The target was a GATA-type domain-containing protein from Morchella.

Target sequence: MASADSSRVNDHVSSGSSSGQGAAPPALFEVVKVYPSRGPMTQYRLASATTFTCSRCQRQKTAKLVATRNGQWDALLCNGCYGFIISRE

Starting nanobody sequence: QVQLVESGGGLVQAGGSLRLSCGASGTVSSIGVMGWYRQASGKQRELVASIFSGEPPVYADSVKGRFTISRDNAKNTVYLQMNSLKPEDTAVYYCKAIFFDDDDLEEYWGQGTQVTVSS

Predicted structure:
């Protein structure tokens, strides 16, 4: 039988492909759920709490919820900054 | 769990003033965003004003200069001072709160309070 599949999350891509096969998360971040986007923002739930530095508040966080703006995984947002951003819409 | 209780709505003449209050009760955790939305008959709910500690308040263009949002952090209460009211401000006004920590984000809405501005 064919090999075991996907080591990565498939985003709900409306357009075809991209050269990097989409904005896939770095291997450190195992995504288990992708929430519906709110404008340019997309929230993700990770398999386990993962340490990162929030690109907005600059605090180090260990959490299961992260968000990207425009699919940029090199500039993650913590849940508090995500909540603030979505509240302004 | 959190419950939002709104007060201060009513009937007022154009040019008049009202002050809305919204208190959060129950177990309230960390820093949150609080604000006011409104929904006129037959329209979608729209943001009126919101407030988050450390950020400037946000206002809809239609209410800037007339409405002022403020928050009493000790009481977990948000206020909306509404001056120079116009018939176009007639709507049900809803309090909204967003509470969050590292692993959760919860949005709460009040039941709404009617504001009616007569010409």
């Amino acid at each position: 039988m064919a090999s075991a599949d996907s080591s990565r999350v498939n985003d709900h891509v409306s357009s075809g492909s991209s050269s990097g096969q989409g904005a896939a998360p770095p291997a450190l971040f195992e995504v288990v759920k992708v929430y519906p986007s709110r404008g340019p923002m997309t929230q993700y739930r990770l398999a386990s709490a993962t340490t990162f530095t929030c690109s907005r508040c600059q605090r180090q966080k260990t959490a299961k919820l992260v968000a990207t703006r425009n699919g940029q995984w090199d500039a993650l947002l913590c849940n508090g900054c995500y909540g603030f951003i979505i509240s302004r819409e | 769990q959190v419950q939002l209780v709104e007060s201060g709505g009513g009937l007022v003449q154009a040019g008049g003033s009202l002050r809305l209050s919204c208190g959060a009760s129950g177990t309230v955790s960390s820093i949150g965003v609080m604000g006011w939305y409104r929904q006129a008959s037959g329209k979608q709910r729209e943001l009126v004003a919101s407030i988050f500690s450390g950020e400037p308040p946000v206002y809809a263009d239609s209410v800037k200069g007339r409405f002022t949002i403020s928050r009493d952090n000790a009481k977990n209460t948000v206020y909306l001072q509404m001056n120079s009211l116009k018939p176009e401000d007639t709507a049900v006004y809803y309090c909204k709160a967003i509470f969050f920590d590292d692993d959760d984000l919860e949005e709460y809405w009040g039941q709404g309070t009617q504001v009616t501005v007569s010409s």

Every structure and binding effect here was computed, and none was tested at the bench.

## Round 1: CDR2 and CDR3

We begin with S50L/D102N/L105R/E107D, one substitution in the binder's CDR2 and three in CDR3. The starting nanobody, our first template, had no reliable placement on the target, so its contacts were unknown. One would expect this variant to bind more weakly than the template. It could not be placed reliably either, leaving the loss unexplained.

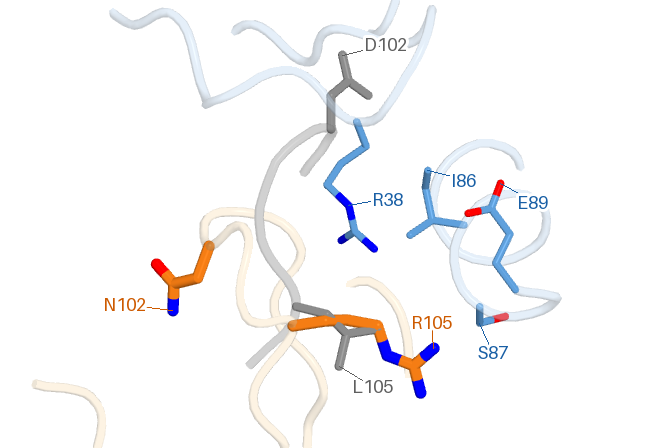
L105R/D102N with target Arg38, Ile86, Ser87 and Glu89, showing old side chains in gray, new ones in orange and target residues in blue. Only one of the repeated predictions is pictured each time, with dashes for its possible hydrogen bonds; some don't hold up in repeat predictions, and the text doesn't count them.

## Round 2: Position 102

D102F exchanged a CDR3 aspartate, its partners unknown, for an aromatic ring. For predicted binding, this was harmful. Again no dependable complex emerged to tell us why.

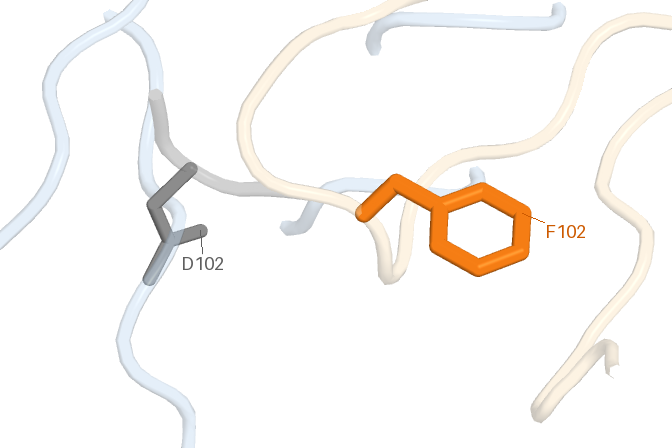
D102F, with no target residue near enough to draw.

## Round 3: CDR1 and CDR3

V33E/I98K/F100V/D103G put charges at two hydrophobic positions and shrank two CDR3 side chains, all without known contacts. The predicted outcome was a loss. The binding geometry remained uncertain, and the starting sequence stayed the template.

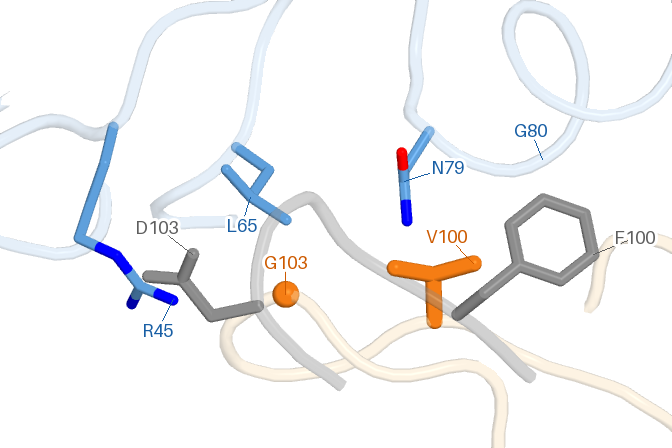
F100V/D103G with target Arg45, Leu65, Asn79 and Gly80.

## Round 4: Position 58

V58F enlarged a CDR2 valine whose partners were likewise unknown. Following this substitution, predicted binding was enhanced, and the variant became the template. The nanobody now took a definite position, with its Phe58 against target Arg88. The ring probably offered arginine's long, flat-ended side chain a broader surface than valine could.

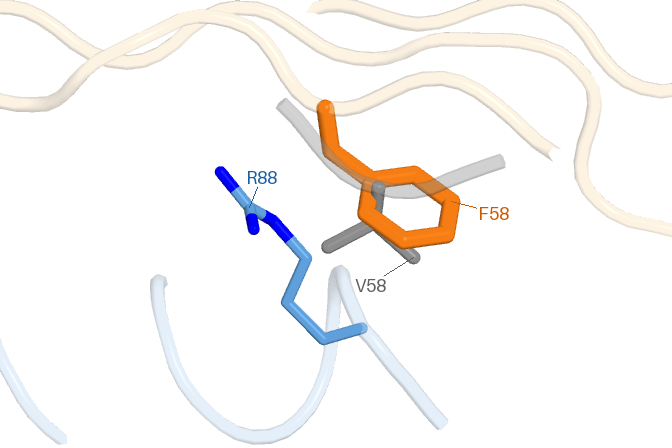
V58F with target Arg88.

## Round 5: Position 107

E107K reversed the charge of a CDR3 glutamate that formed a salt bridge with target Arg38. Carrying it, the modeled complex appeared less stable than the template's. Its geometry became uncertain, plausibly because attraction had turned to repulsion, and the glutamate stayed.

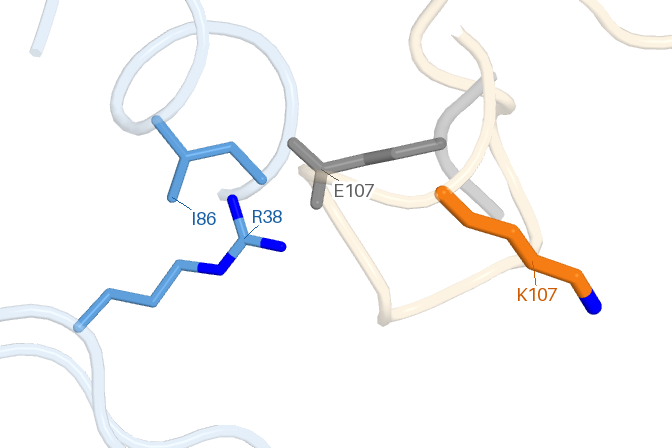
E107K with target Arg38 and Ile86.

## Round 6: Position 105

L105F changed a CDR3 leucine resting on Asn79, Tyr82 and Ile86 of a target helix. One would expect this variant to bind more tightly, and it became the template. Phe105 kept those partners and added target Gln43 and Gly83, although binder Ile98 lost touch with target Ser87. The larger ring likely filled space left open by the helix's glycine.

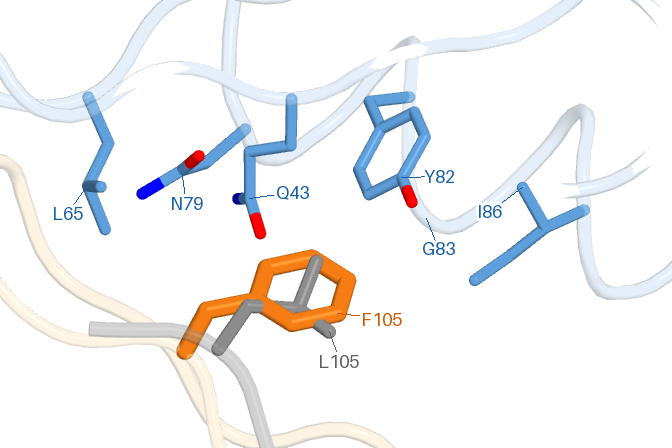
L105F with target Gln43, Leu65, Asn79, Tyr82, Gly83 and Ile86.

## Round 7: Position 50

S50V replaced a CDR2 serine that only grazed target Ser87. For predicted binding, the substitution was beneficial, and it was kept. Val50 nestled against target Phe84 and Ser87, suggesting that a small hydrophobic group suited this patch. Elsewhere, binder Lys96 gained a hydrogen bond to target Ser87, while binder Asp104 lost its backbone hydrogen bond to target Asn79.

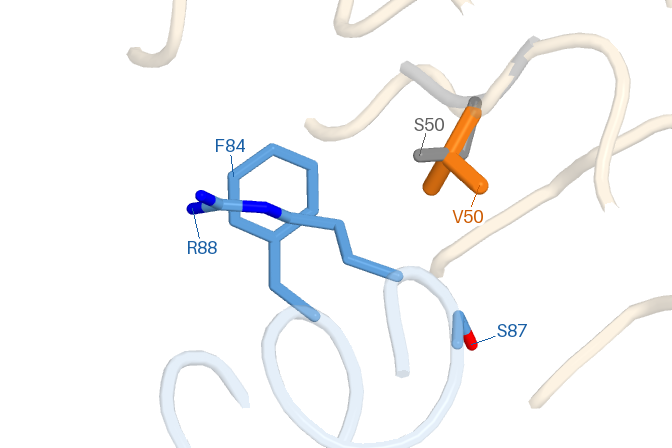
S50V with target Phe84, Ser87 and Arg88.

## Round 8: Position 100

F100Y added a hydroxyl to a CDR3 ring lying against target Asn79 and Gly80. The predicted outcome was essentially no change, so the template stood. Tyrosine touched the same two residues, its hydroxyl apparently adding little.

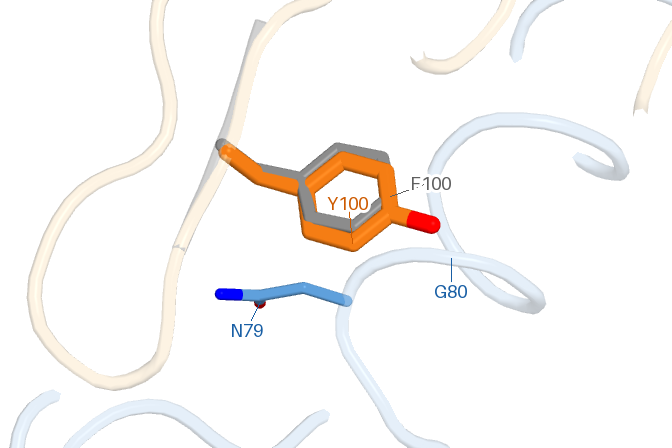
F100Y with target Asn79 and Gly80.

## Round 9: Positions 58, 100, 101 and 103

Next came F58L/F100Y/D101T/D103V. In the template, Phe58 met target Arg88, Phe100 covered target Asn79 and Gly80, and the Asp101 backbone hydrogen-bonded to that asparagine. Binder Asp103 made hydrogen bonds with target Arg45 and Lys64.

Following these substitutions, predicted binding was greatly reduced. No trustworthy placement remained, and the set was dropped. Since F100Y alone had been neutral, suspicion fell on the other three, though their effects could not be separated.

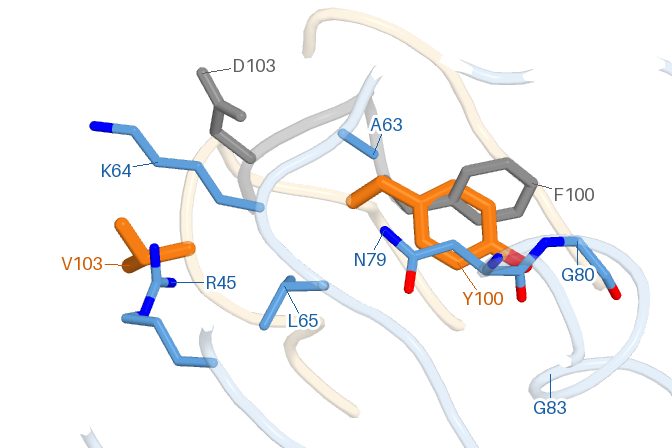
F100Y/D103V with target Arg45, Lys64, Asn79 and Gly80.

## Round 10: Position 51

I51V trimmed a CDR2 isoleucine that made no consistent contact with the target. Carrying it, the modeled complex appeared about as stable as before, and the template was unchanged. Valine found no lasting partner either, which probably explained the indifference.

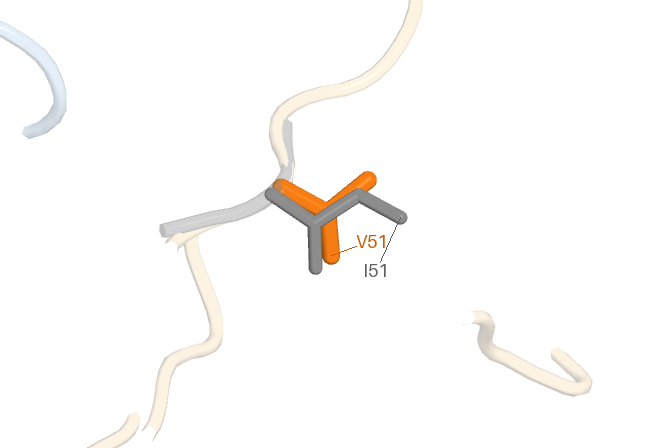
I51V, with no target residue within drawing range.

## Round 11: Positions 52, 101, 102 and 106

F52L/D101S/D102F/E106R spanned CDR2 and CDR3. Binder Phe52 had rested on target Gly80 and Phe84, and binder Asp102 on target Ala63. The backbones of binder Asp101 and Asp102 bonded to target Asn79 and Lys64, respectively, while binder Glu106 had no regular partner.

One would expect this variant to bind more tightly, and it became the template. Leu52 kept the same neighbors, both backbone hydrogen bonds survived, and Phe102 leaned on target Lys64. Binder Arg106 stayed unengaged, and binder Glu55 left target Phe84.

The new ring may have helped by covering lysine's hydrocarbon stem, but no single substitution could take the credit. Recall that D102F alone had been unfavorable in the starting sequence.

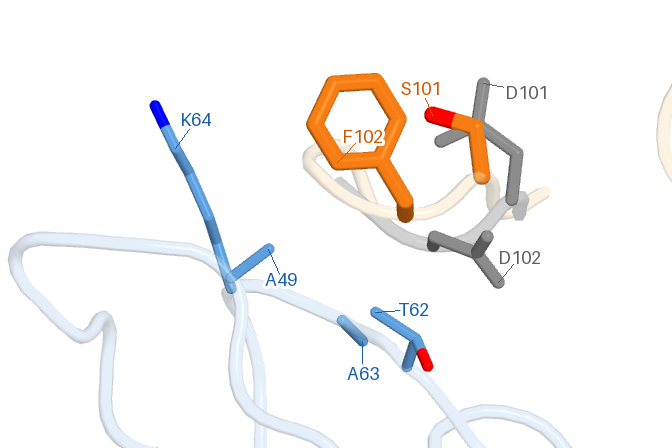
D101S/D102F with target Ala49, Thr62, Ala63 and Lys64.

## Round 12: Positions 50, 98, 103 and 107

V50T/I98L/D103Q/E107W altered four contacting binder residues. On the target helix, Val50 had touched Phe84 and Ser87, and Ile98 had touched Gly83 and Ile86. Asp103 had engaged target Arg45 and Lys64, and Glu107 target Arg38.

For predicted binding, the combination was very harmful, and it was discarded. The nanobody no longer had a clear position. Losing the salt bridge was one plausible cause, alongside disturbed packing against the helix.

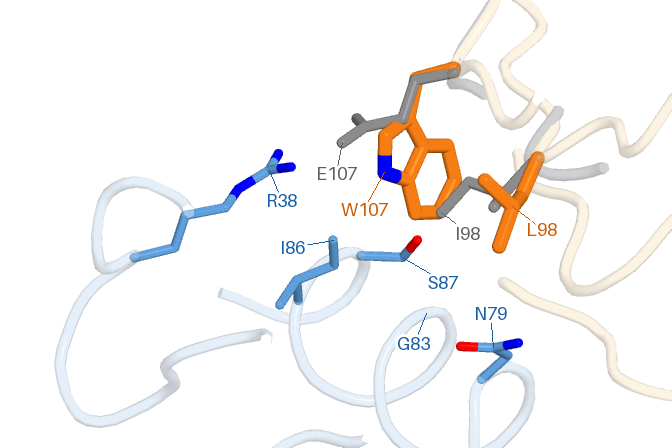
I98L/E107W with target Arg38, Asn79, Gly83, Ile86 and Ser87.

## Round 13: Position 107

E107G removed the binder side chain that paired with target Arg38. The predicted outcome was a large loss, with no credible placement, so the template stood. Glycine brought no positive charge, which suggested that the salt bridge itself mattered, although added loop flexibility could also have hurt.

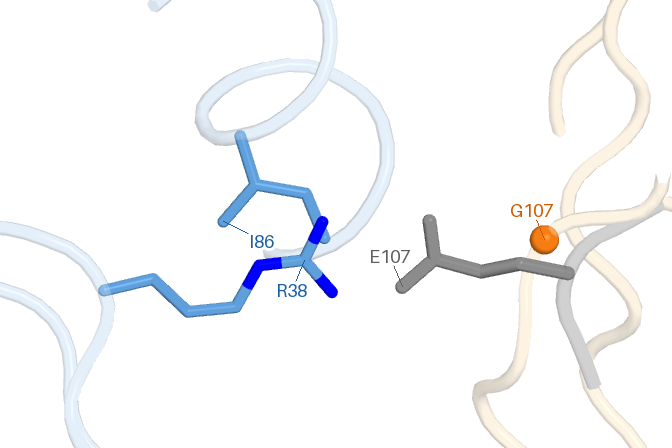
E107G with target Arg38 and Ile86.

## Round 14: Position 104

D104Y replaced a CDR3 aspartate that only brushed target Leu65 and Asn79. Following it, predicted binding was essentially unaltered, and the aspartate stayed. Tyrosine skimmed those residues and target Arg45, apparently too lightly to matter.

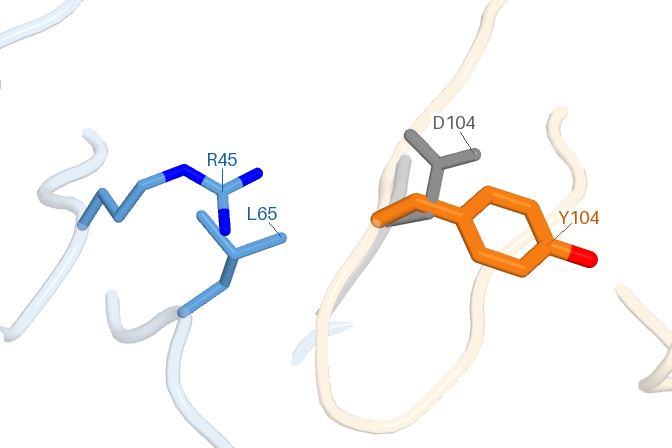
D104Y with target Arg45 and Leu65.

## Round 15: Position 55

E55V exchanged a CDR2 glutamate, salt-bridged to target Arg56, for a hydrophobic residue. Carrying it, the modeled complex appeared less stable, so the template was retained. Binder Val55 and Phe58 both gained contact with target Phe84, but that packing seemingly could not repay the lost charge pair.

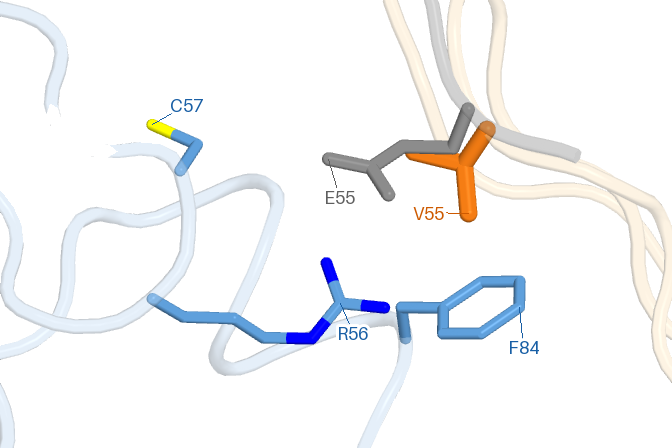
E55V with target Arg56, Cys57 and Phe84.

## Round 16: Positions 55, 58, 102 and 105

E55Y/F58I/F102M/F105S replaced the glutamate paired with target Arg56 and three binder phenylalanines. Those rings had lain against the target's Arg88, its Lys64, and its helix from Asn79 to Ile86, respectively.

One would expect this variant to bind far more weakly than the template. It had no convincing placement and was dropped. Giving up a salt bridge and three rings probably removed too much of the interface at once.

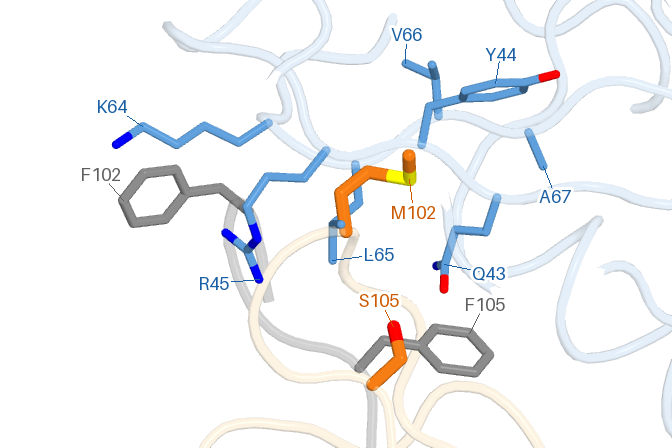
F102M/F105S with target Gln43, Arg45, Lys64 and Leu65.

## What the predictions favored

The best design was the template from round 11, carrying S50V/F52L/V58F/D101S/D102F/L105F/E106R. It was predicted to bind far better than the start, through a confidently modeled interface.

Final sequence: QVQLVESGGGLVQAGGSLRLSCGASGTVSSIGVMGWYRQASGKQRELVAVILSGEPPFYADSVKGRFTISRDNAKNTVYLQMNSLKPEDTAVYYCKAIFFSFDDFREYWGQGTQVTVSS

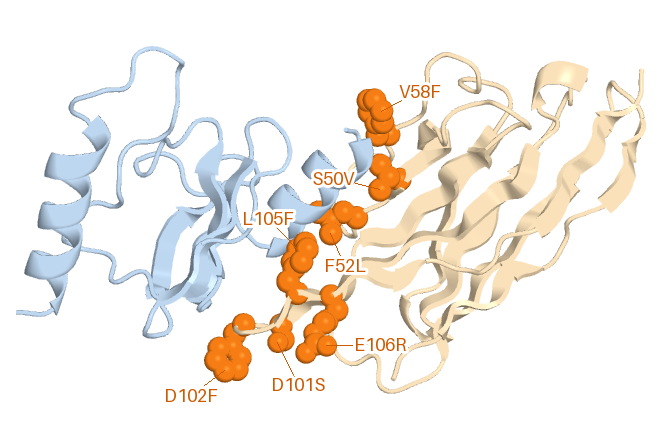
The whole final complex, with the target in pale blue, the binder in pale orange and side chains changed from the start as orange spheres.

So what did this target want? Above all, the predictions favored hydrophobic cover along its helix from Asn79 to Arg88. On the binder, phenylalanine at 58, phenylalanine at 105 and a compact valine at 50 each helped individually. Binder Val33, Leu52, Ile98 and Phe100 extended that surface, supported by framework Tyr37 and Leu47, and tyrosine served about equally well at 100.

The predictions also favored glutamates at binder positions 55 and 107, facing target Arg56 and Arg38. Binder residues 101 to 103 supplied backbone hydrogen bonds to target Asn79, Lys64 and Arg45. Serine, phenylalanine and aspartate fitted there, although their separate contributions remained unresolved. The substitutions tried at binder positions 51 and 104 made little difference.

What the models argued against was surrendering either glutamate, even for extra packing, or replacing several helix-facing and anchoring side chains together.